# Fitting a minibinder to a CopG family transcriptional regulator

The binder covers a loop-rich surface on a CopG family transcriptional regulator from Gammaproteobacteria. Cysteines, methionines and small polar residues make up much of this patch, alongside a few charged side chains.

Target sequence: MRISKTFLAISLLVANMAVSAESKPIDIVVHRSPTCTCCGKWLEHLKENNFNVEDIVTNDVQSIKDKYGVTREMASCHTAIVDGYVVEGHVPANDIKTLLKAKPKVVGIAVPGMVNGSPGMEMGETKDPYKVMSFDRENHAKVFNSYEGTQ

Starting binder, 86 residues: DNIRLGMFLEMVYFFFQNTFQDMVEDAKNDKKKKKLARKILRILLRFFKRKYREAKKNAKTKAQKIIAEFYKNMVDLIKVYLKKLR

Predicted complex (target, then binder):
């Protein structure tokens, strides 16, 4: 079979194109408490979804929330910063990517509180429904995305 | 299991963090409320320091180490908020 050289050359070109198409990891800085077992699982969720995570452990996450305008209504266990946006709590990686692509005029997005079924908060076989909220400097919040629970 | 224990203790830590933040905000520009908040935090500091000492003494299992670390982190959290009230 004398066609293997042509097939081999095409295969190398496809392999090079696939490597060239791979997107660079997204840099994110996460501020979290040292007691944050759920945060550790959320950090792994980000790493699995092409994020490069800087993990900053502190007992004063509130100072970061104050600096970036995260209110009590939006607050969760950890606060992350990515490309100038706030990501508050257990936000799914795909919603962060949507945020960064759209570049809306908001402070950031949040999953307020600590919701069973959000990424890194999977406590058992069921998931509670939750919303990802966007918010602005005046803390006007809108639904950015919604997740149905399971039964 | 140890994952559920860790998640529960994180929720408790988050509850206290929010409560302490509320106390600091309520005490803003009020010397009497600030003195009261400091007194409450010092009582809690003594309580969590004692719980840390007790938990640390025989922290051999993973669960016992998680509980001891939680008490240590509560001590450190209270110290942060005492500084905010100075």
């Amino acid at each position: 079979m004398r066609i293997s050289k042509t097939f081999l050359a095409i295969s190398l070109l496809v392999a090079n194109m696939a490597v060239s198409a791979e997107s660079k990891p997204i840099d994110i800085v996460v501020h979290r408490s040292p007691t944050c077992t759920c945060c550790g699982k959320w950090l792994e969720h980000l790493k699995e979804n092409n994020f490069n995570v800087e993990d900053i452990v502190t007992n004063d996450v509130q100072s970061i929330k104050d600096k970036y305008g995260v209110t009590r209504e939006m607050a969760s266990c950890h606060t992350a910063i990515v490309d100038g946006y706030v990501v508050e709590g257990h936000v799914p990686a795909n919603d962060i990517k949507t945020l960064l692509k759209a570049k809306p005029k908001v402070v950031g997005i949040a999953v307020p509180g600590m919701v069973n079924g959000s990424p890194g908060m999977e406590m058992g076989e069921t998931k509670d429904p939750y919303k990802v909220m966007s918010f602005d400097r005046e803390n006007h919040a809108k639904v950015f995305n919604s997740y149905e629970g399971t039964q | 299991d140890n994952i559920r224990l860790g998640m529960f203790l994180e929720m408790v830590y988050f509850f206290f963090q929010n409560t302490f933040q509320d106390m600091v905000e309520d005490a803003k520009n009020d010397k009497k409320k600030k003195k009261l908040a400091r007194k409450i935090l010092r009582i809690l500091l003594r309580f969590f320091k004692r719980k840390y000492r007790e938990a640390k003494k025989n922290a051999k299992t993973k669960a016992q180490k998680i509980i001891a670390e939680f008490y240590k982190n509560m001590v450190d959290l209270i110290k942060v908020y005492l500084k905010k009230l100075r």

At the start, binder helix 1 lays M7, E10, M11 and F14 against the target's cysteines and methionines, while D22 pairs with target R72. Helix 3 brings V80 and K84 to the region around target D60.

Every structure here is predicted, and every outcome is computed from those structures rather than measured. Each mutant is compared with the parent sequence, meaning the best design so far.

## 1. D22N

Could D22N give the binder a tighter hold on the target?

Result: No, the predicted hold stays similar. The salt bridge to target R72 becomes a hydrogen bond, suggesting that a neutral polar partner can serve here. The parent sequence keeps D22.

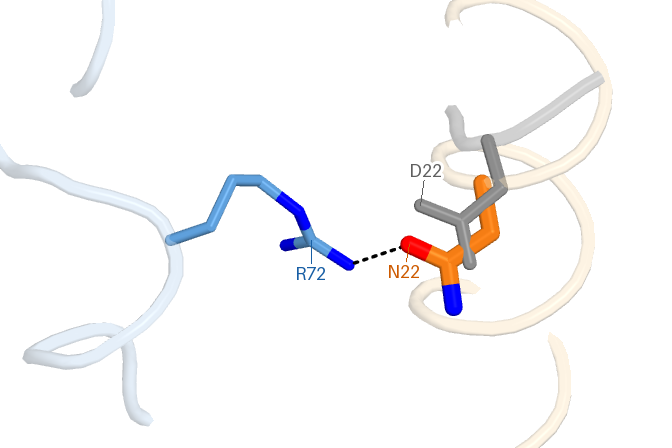
D22N beside target R72, with the old side chain gray, the new one orange and target residues blue. In every panel, a dashed line is a polar contact in that particular model; the discussion ignores those that don't recur across predictions.

## 2. M7I, E10K and L77I

Is the combination of M7I, E10K and L77I positive, negative or null for affinity?

Result: Strongly negative, by prediction. In the parent sequence, M7 and E10 both lie against target C38, and L77 grazes target N59. The mutant cannot be placed reliably, and no single substitution can be blamed. All three are dropped.

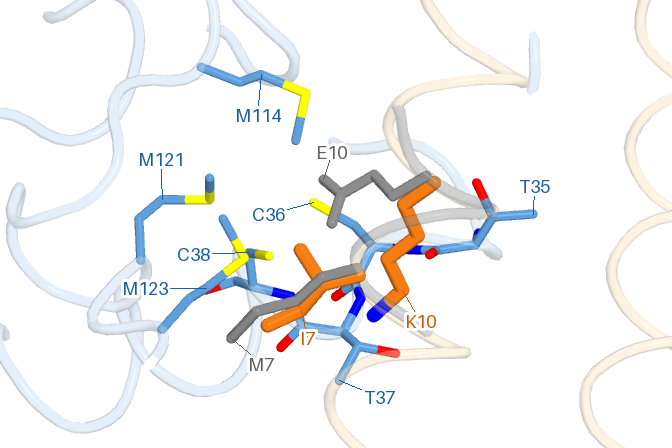
E10K and M7I, overlaid on the parent's pose near target C36, C38 and M123.

## 3. E10L

Does E10L weaken or strengthen the binder's association with the target?

Result: It greatly weakens the predicted association. E10 nestles among target T35, C36, C38, C39 and M114, but leucine yields no dependable binding arrangement. This sulfur-rich site may need a polar group, and E10 stays.

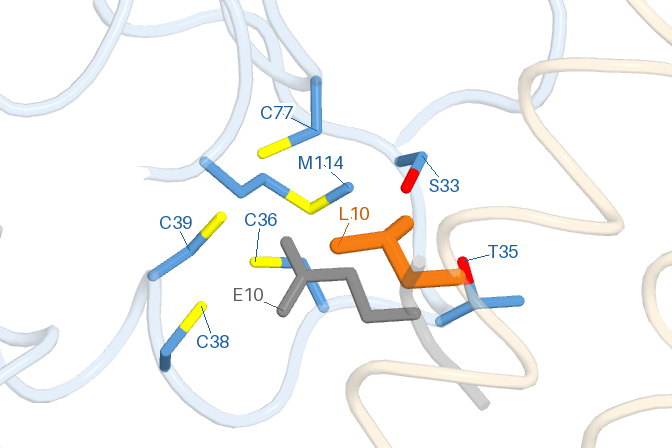
E10L among target T35, C36, C38 and M114.

## 4. E10I

Would E10I make this binder worse or better at binding the target?

Result: Far worse in the model, and it is discarded. Isoleucine branches closer to the backbone than leucine, yet also leaves the binder's position uncertain. Losing the carboxylate is the likely common cause.

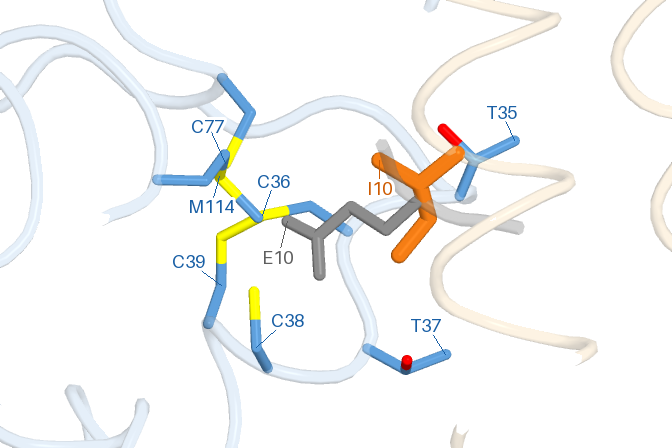
E10I near target C36, T37 and C38.

## 5. K84F

Does the K84F mutant lose affinity for the target?

Result: Yes, the predicted loss is large, so K84 stays. This helix 3 lysine forms a salt bridge with target D60 and a hydrogen bond with target S63. Phenylalanine can supply neither, which may explain why no trustworthy complex emerges.

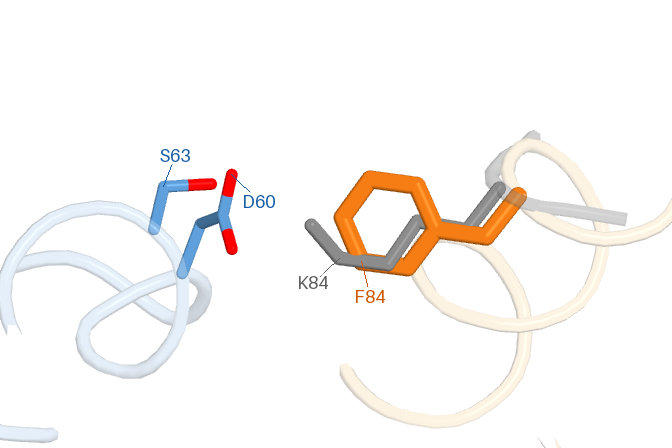
K84F beside target D60 and S63.

## 6. D76L

Could D76L tighten the binder's hold?

Result: Yes, a tighter hold is predicted. On helix 3, aspartate only brushes target N59, whereas leucine rests against it. Binder N73 also gains a hydrogen bond to N59, and binder E25 settles against target R72. Fuller packing plausibly helps, and D76L joins the parent sequence.

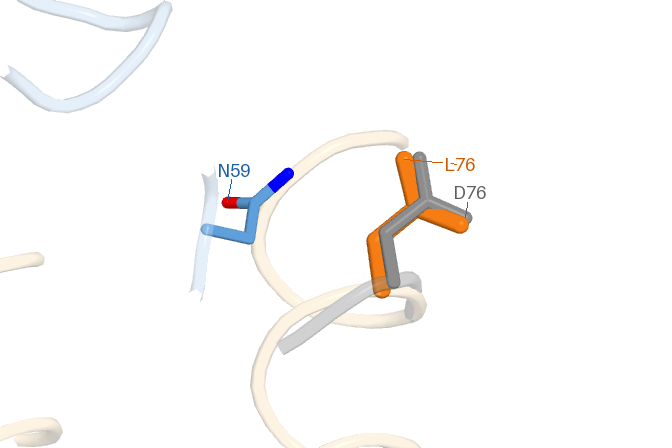
D76L beside target N59.

## 7. R4A, Q21M and D22N

Are R4A, Q21M and D22N together positive, negative or null for affinity?

Result: Negative, as computed, and none is kept. On helix 1, position 4 loses a glancing contact with target G124, while M21 still meets target Q62 and R72. Binder positions 22 and 25 both lose salt bridges to R72. That may be the cost, although D22N alone is neutral in mutant 1.

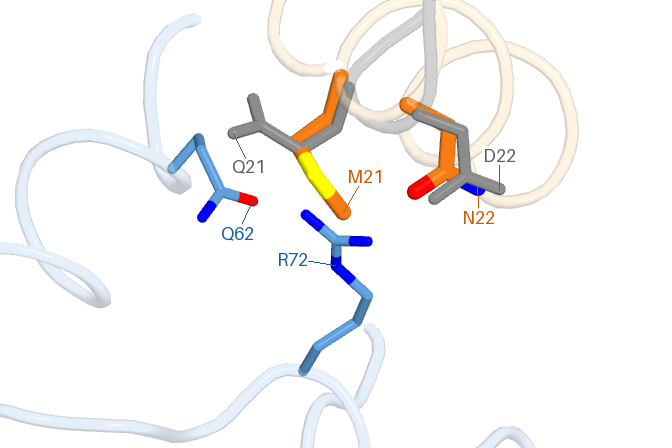
Q21M and D22N near target Q62 and R72.

## 8. L77N

Does L77N weaken or strengthen the association?

Result: It weakens the modelled association sharply, so L77 stays. Leucine hardly reaches target N59, and asparagine adds a hydrogen bond to that residue's backbone. However, binder N73 loses its bond to N59, and binder E25 loses its packing and salt bridge with target R72. Leucine may help position helix 3.

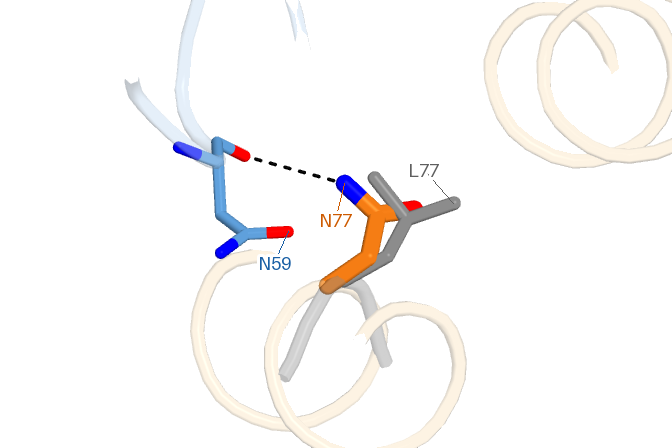
L77N beside target N59.

## 9. E10D

Would E10D make binding worse or better?

Result: Better, by prediction, and E10D enters the parent sequence. Glutamate touches target C36, C38 and M114. The shorter aspartate trades M114 for T37 and hydrogen-bonds to the backbone of T37 and C38. These residues begin a target helix, where exposed amide groups probably suit a well-placed carboxylate. Binder M7 also gains contact with T37, though binder N73 loses its bond to target N59.

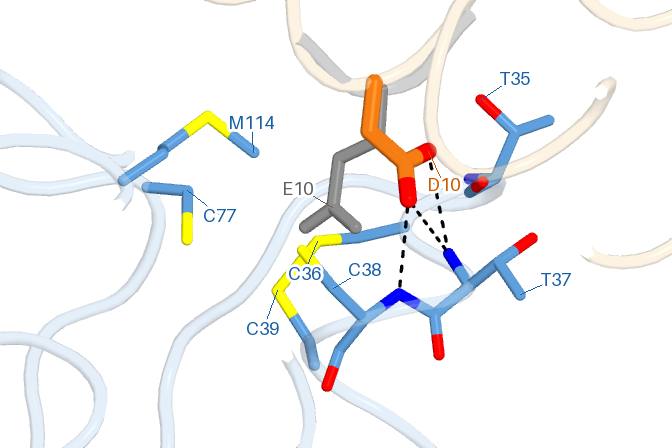
E10D near target C36, T37, C38 and M114.

## 10. F14Y

Does the F14Y mutant lose affinity?

Result: Yes, predicted affinity falls, and F14 is retained. Both rings lie against target S76, C77, G113 and M114. Tyrosine adds a hydrogen bond to the backbone of target A75, while binder E25 loses packing with target R72. Perhaps the new bond does not repay the cost of taking a hydroxyl out of water.

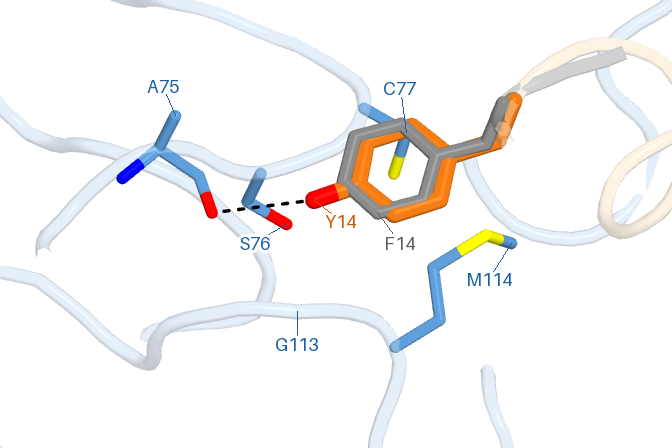
F14Y near target A75, S76, C77 and M114.

## 11. V80Y

Could V80Y give the binder a firmer grip?

Result: No, the expected grip is much looser, so V80 stays. Valine fits against target N59 and D60, while tyrosine contacts only D60, adding a hydrogen bond. Several helix 1 contacts disappear, including the bond from binder Y13 to target N59, suggesting that the bulky ring shifts the binder.

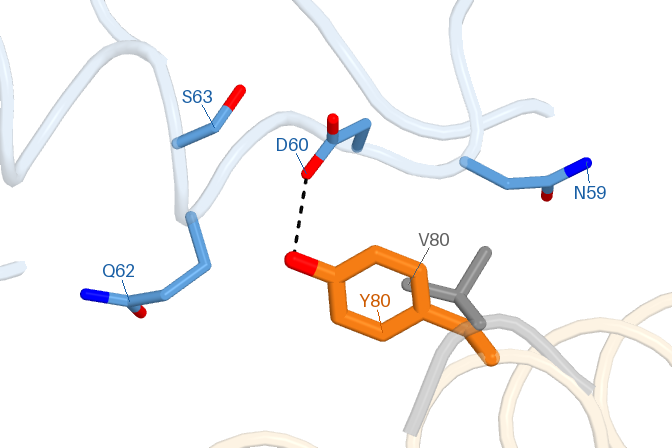
V80Y near target N59, D60, Q62 and S63.

## 12. Y13F, N18R and L44I

Is the combination of Y13F, N18R and L44I positive, negative or null for affinity?

Result: Positive in the prediction, and all three join the parent sequence. F13 keeps contact with target S33 but gives up the bond to target N59. Where N18 skims target R72, R18 lies against it and hydrogen-bonds to its backbone despite their like charges. Position 44, on helix 2, has no lasting target contact before or after.

Elsewhere, binder M11 reaches target M121 and binder N73 bonds to the backbone of target P34, while binder Q21 and E25 let go of R72. No one substitution can take the credit.

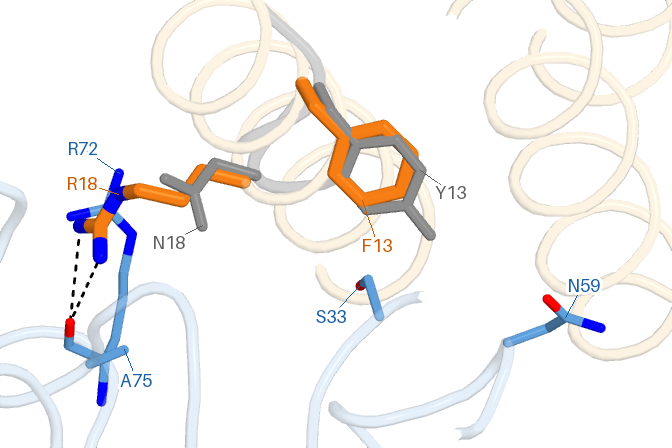
Y13F and N18R near target S33, N59 and R72.

## 13. F14A, Q21D and K84H

Do F14A, Q21D and K84H together weaken or strengthen the association?

Result: They weaken the predicted association severely and are dropped. They remove the ring covering target C77 and M114, the glutamine against target Q62 and the lysine paired with target D60. The mutant has no reliable docking position, and the three effects cannot be separated.

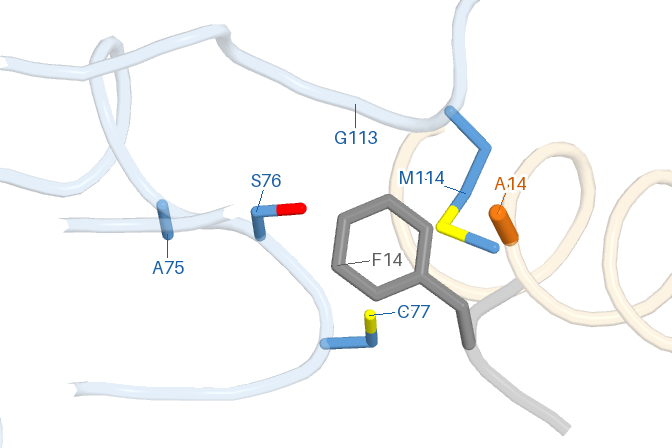
F14A near target S76, C77, G113 and M114.

## 14. M7Y

Would M7Y make this binder worse or better?

Result: Neither, as modelled, so M7 stays. Tyrosine keeps methionine's contacts with target T37 and M123, adds C38 and K41, and bonds to the backbone of target G120. Losing the binder's M11 contact with target M121 and its N73 bond to target P34 may offset these gains.

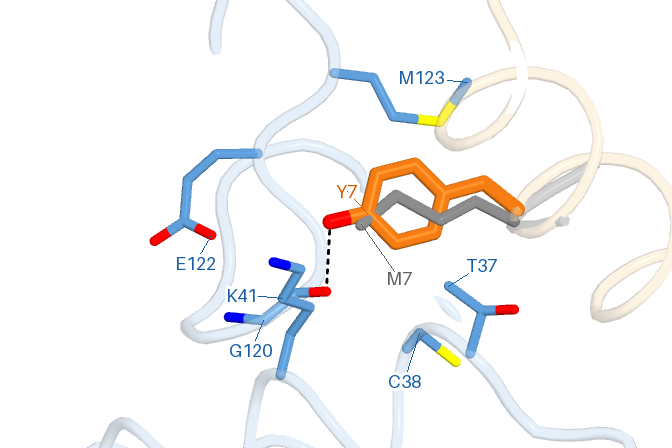
M7Y near target T37, K41, G120 and M123.

## 15. F13Y, L77Y and K84Y

Does a mutant carrying F13Y, L77Y and K84Y lose affinity?

Result: Yes, computed affinity drops steeply, and none is kept. Position 13 still meets target S33, which Y77 now touches too. Y84 replaces the salt bridge to target D60 and the bond to target S63 with a hydrogen bond to D60. The lost charge is a plausible contributor given K84F, but is not isolated here.

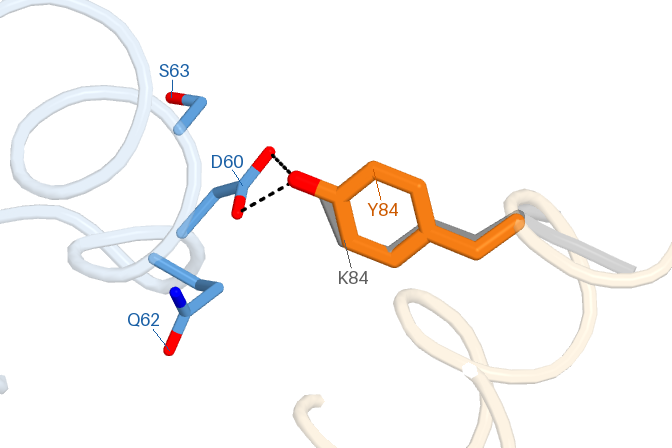
K84Y near target D60, Q62 and S63.

## 16. V80Y

Could V80Y tighten the hold of the current parent sequence?

Result: No, the predicted hold is again far looser, and V80 remains. Tyrosine once more gives up target N59 and bonds to target D60. This time binder K84 loses its links to D60 and S63, possibly because the ring crowds it out.

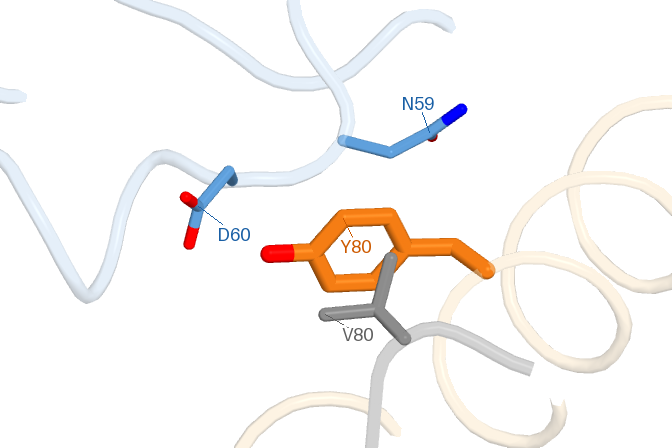
V80Y beside target N59 and D60.

## 17. D10S

Is D10S positive, negative or null for affinity?

Result: Negative, by prediction, so D10 stays. Serine bonds to the backbone of target T35 and T37, but lacks aspartate's bond to C38 and its packing along C36 to C38. Binder F14, E69 and N73 also lose contacts. A neutral hydroxyl seems only a partial substitute for the carboxylate.

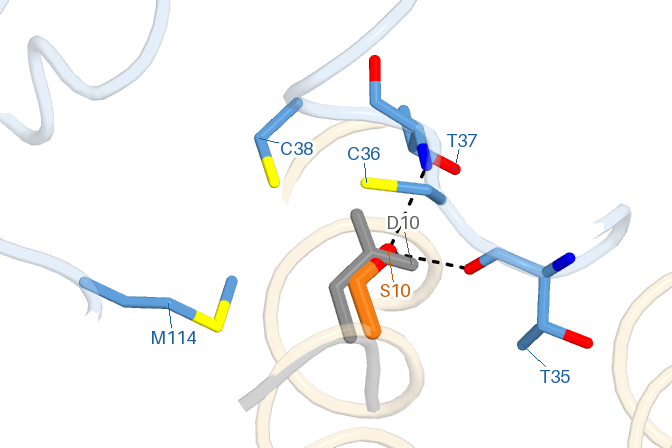
D10S near target T35, T37 and C38.

## 18. M7L

Does M7L weaken or strengthen the association?

Result: It does neither in the model and is not adopted. Leucine retains target T37 and M123 and adds C38, while binder N73 loses its bond to target P34. Position 7 appears to accept several hydrophobic shapes.

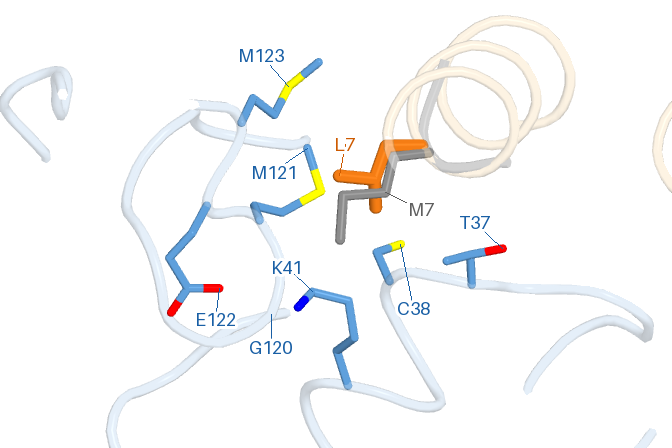
M7L near target T37, C38 and M123.

## 19. E69D

Would E69D make binding worse or better?

Result: Neither, by prediction, and E69 stays. Both acids reach from helix 3 to target T35, so side-chain length seems to matter little here.

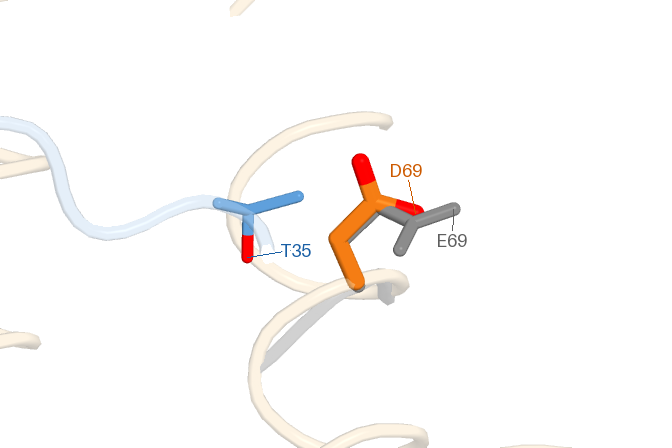
E69D beside target T35.

## What the predictions favor

The best design carries E10D, Y13F, N18R, L44I and D76L, and is predicted to bind far better than the starting binder.

Final sequence: DNIRLGMFLDMVFFFFQRTFQDMVEDAKNDKKKKKLARKILRIILRFFKRKYREAKKNAKTKAQKIIAEFYKNMVLLIKVYLKKLR

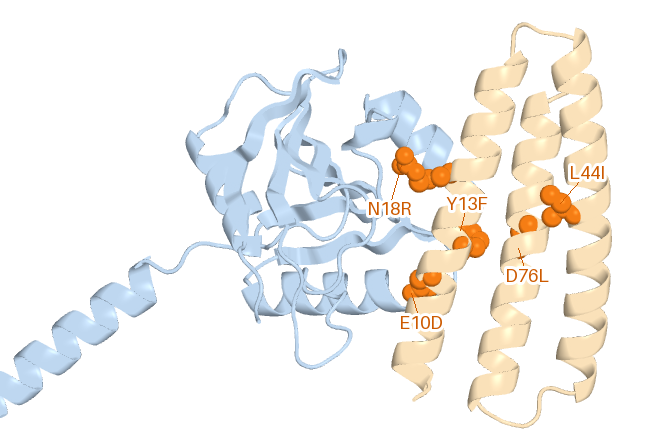
The final complex, with the target pale blue, the binder pale orange and substituted side chains as orange spheres.

On binder helix 1, the predictions favor aspartate at position 10, facing the backbone of target T37 and C38, and phenylalanine at 14, covering target C77 and M114. F13 and R18 are supported only as a group with I44. Position 7 accepts methionine, leucine or tyrosine, and position 22 tolerates asparagine, at least in the starting design.

On helix 3, they favor leucines at 76 and 77 near target N59, compact valine at 80, and lysine at 84 to pair with target D60. They disfavor hydrophobic residues at 10, tyrosine at 14 or 80, asparagine at 77 and aromatic residues at 84. An added hydrogen bond is no guarantee of a predicted gain, so judge it alongside what changes across the rest of the interface.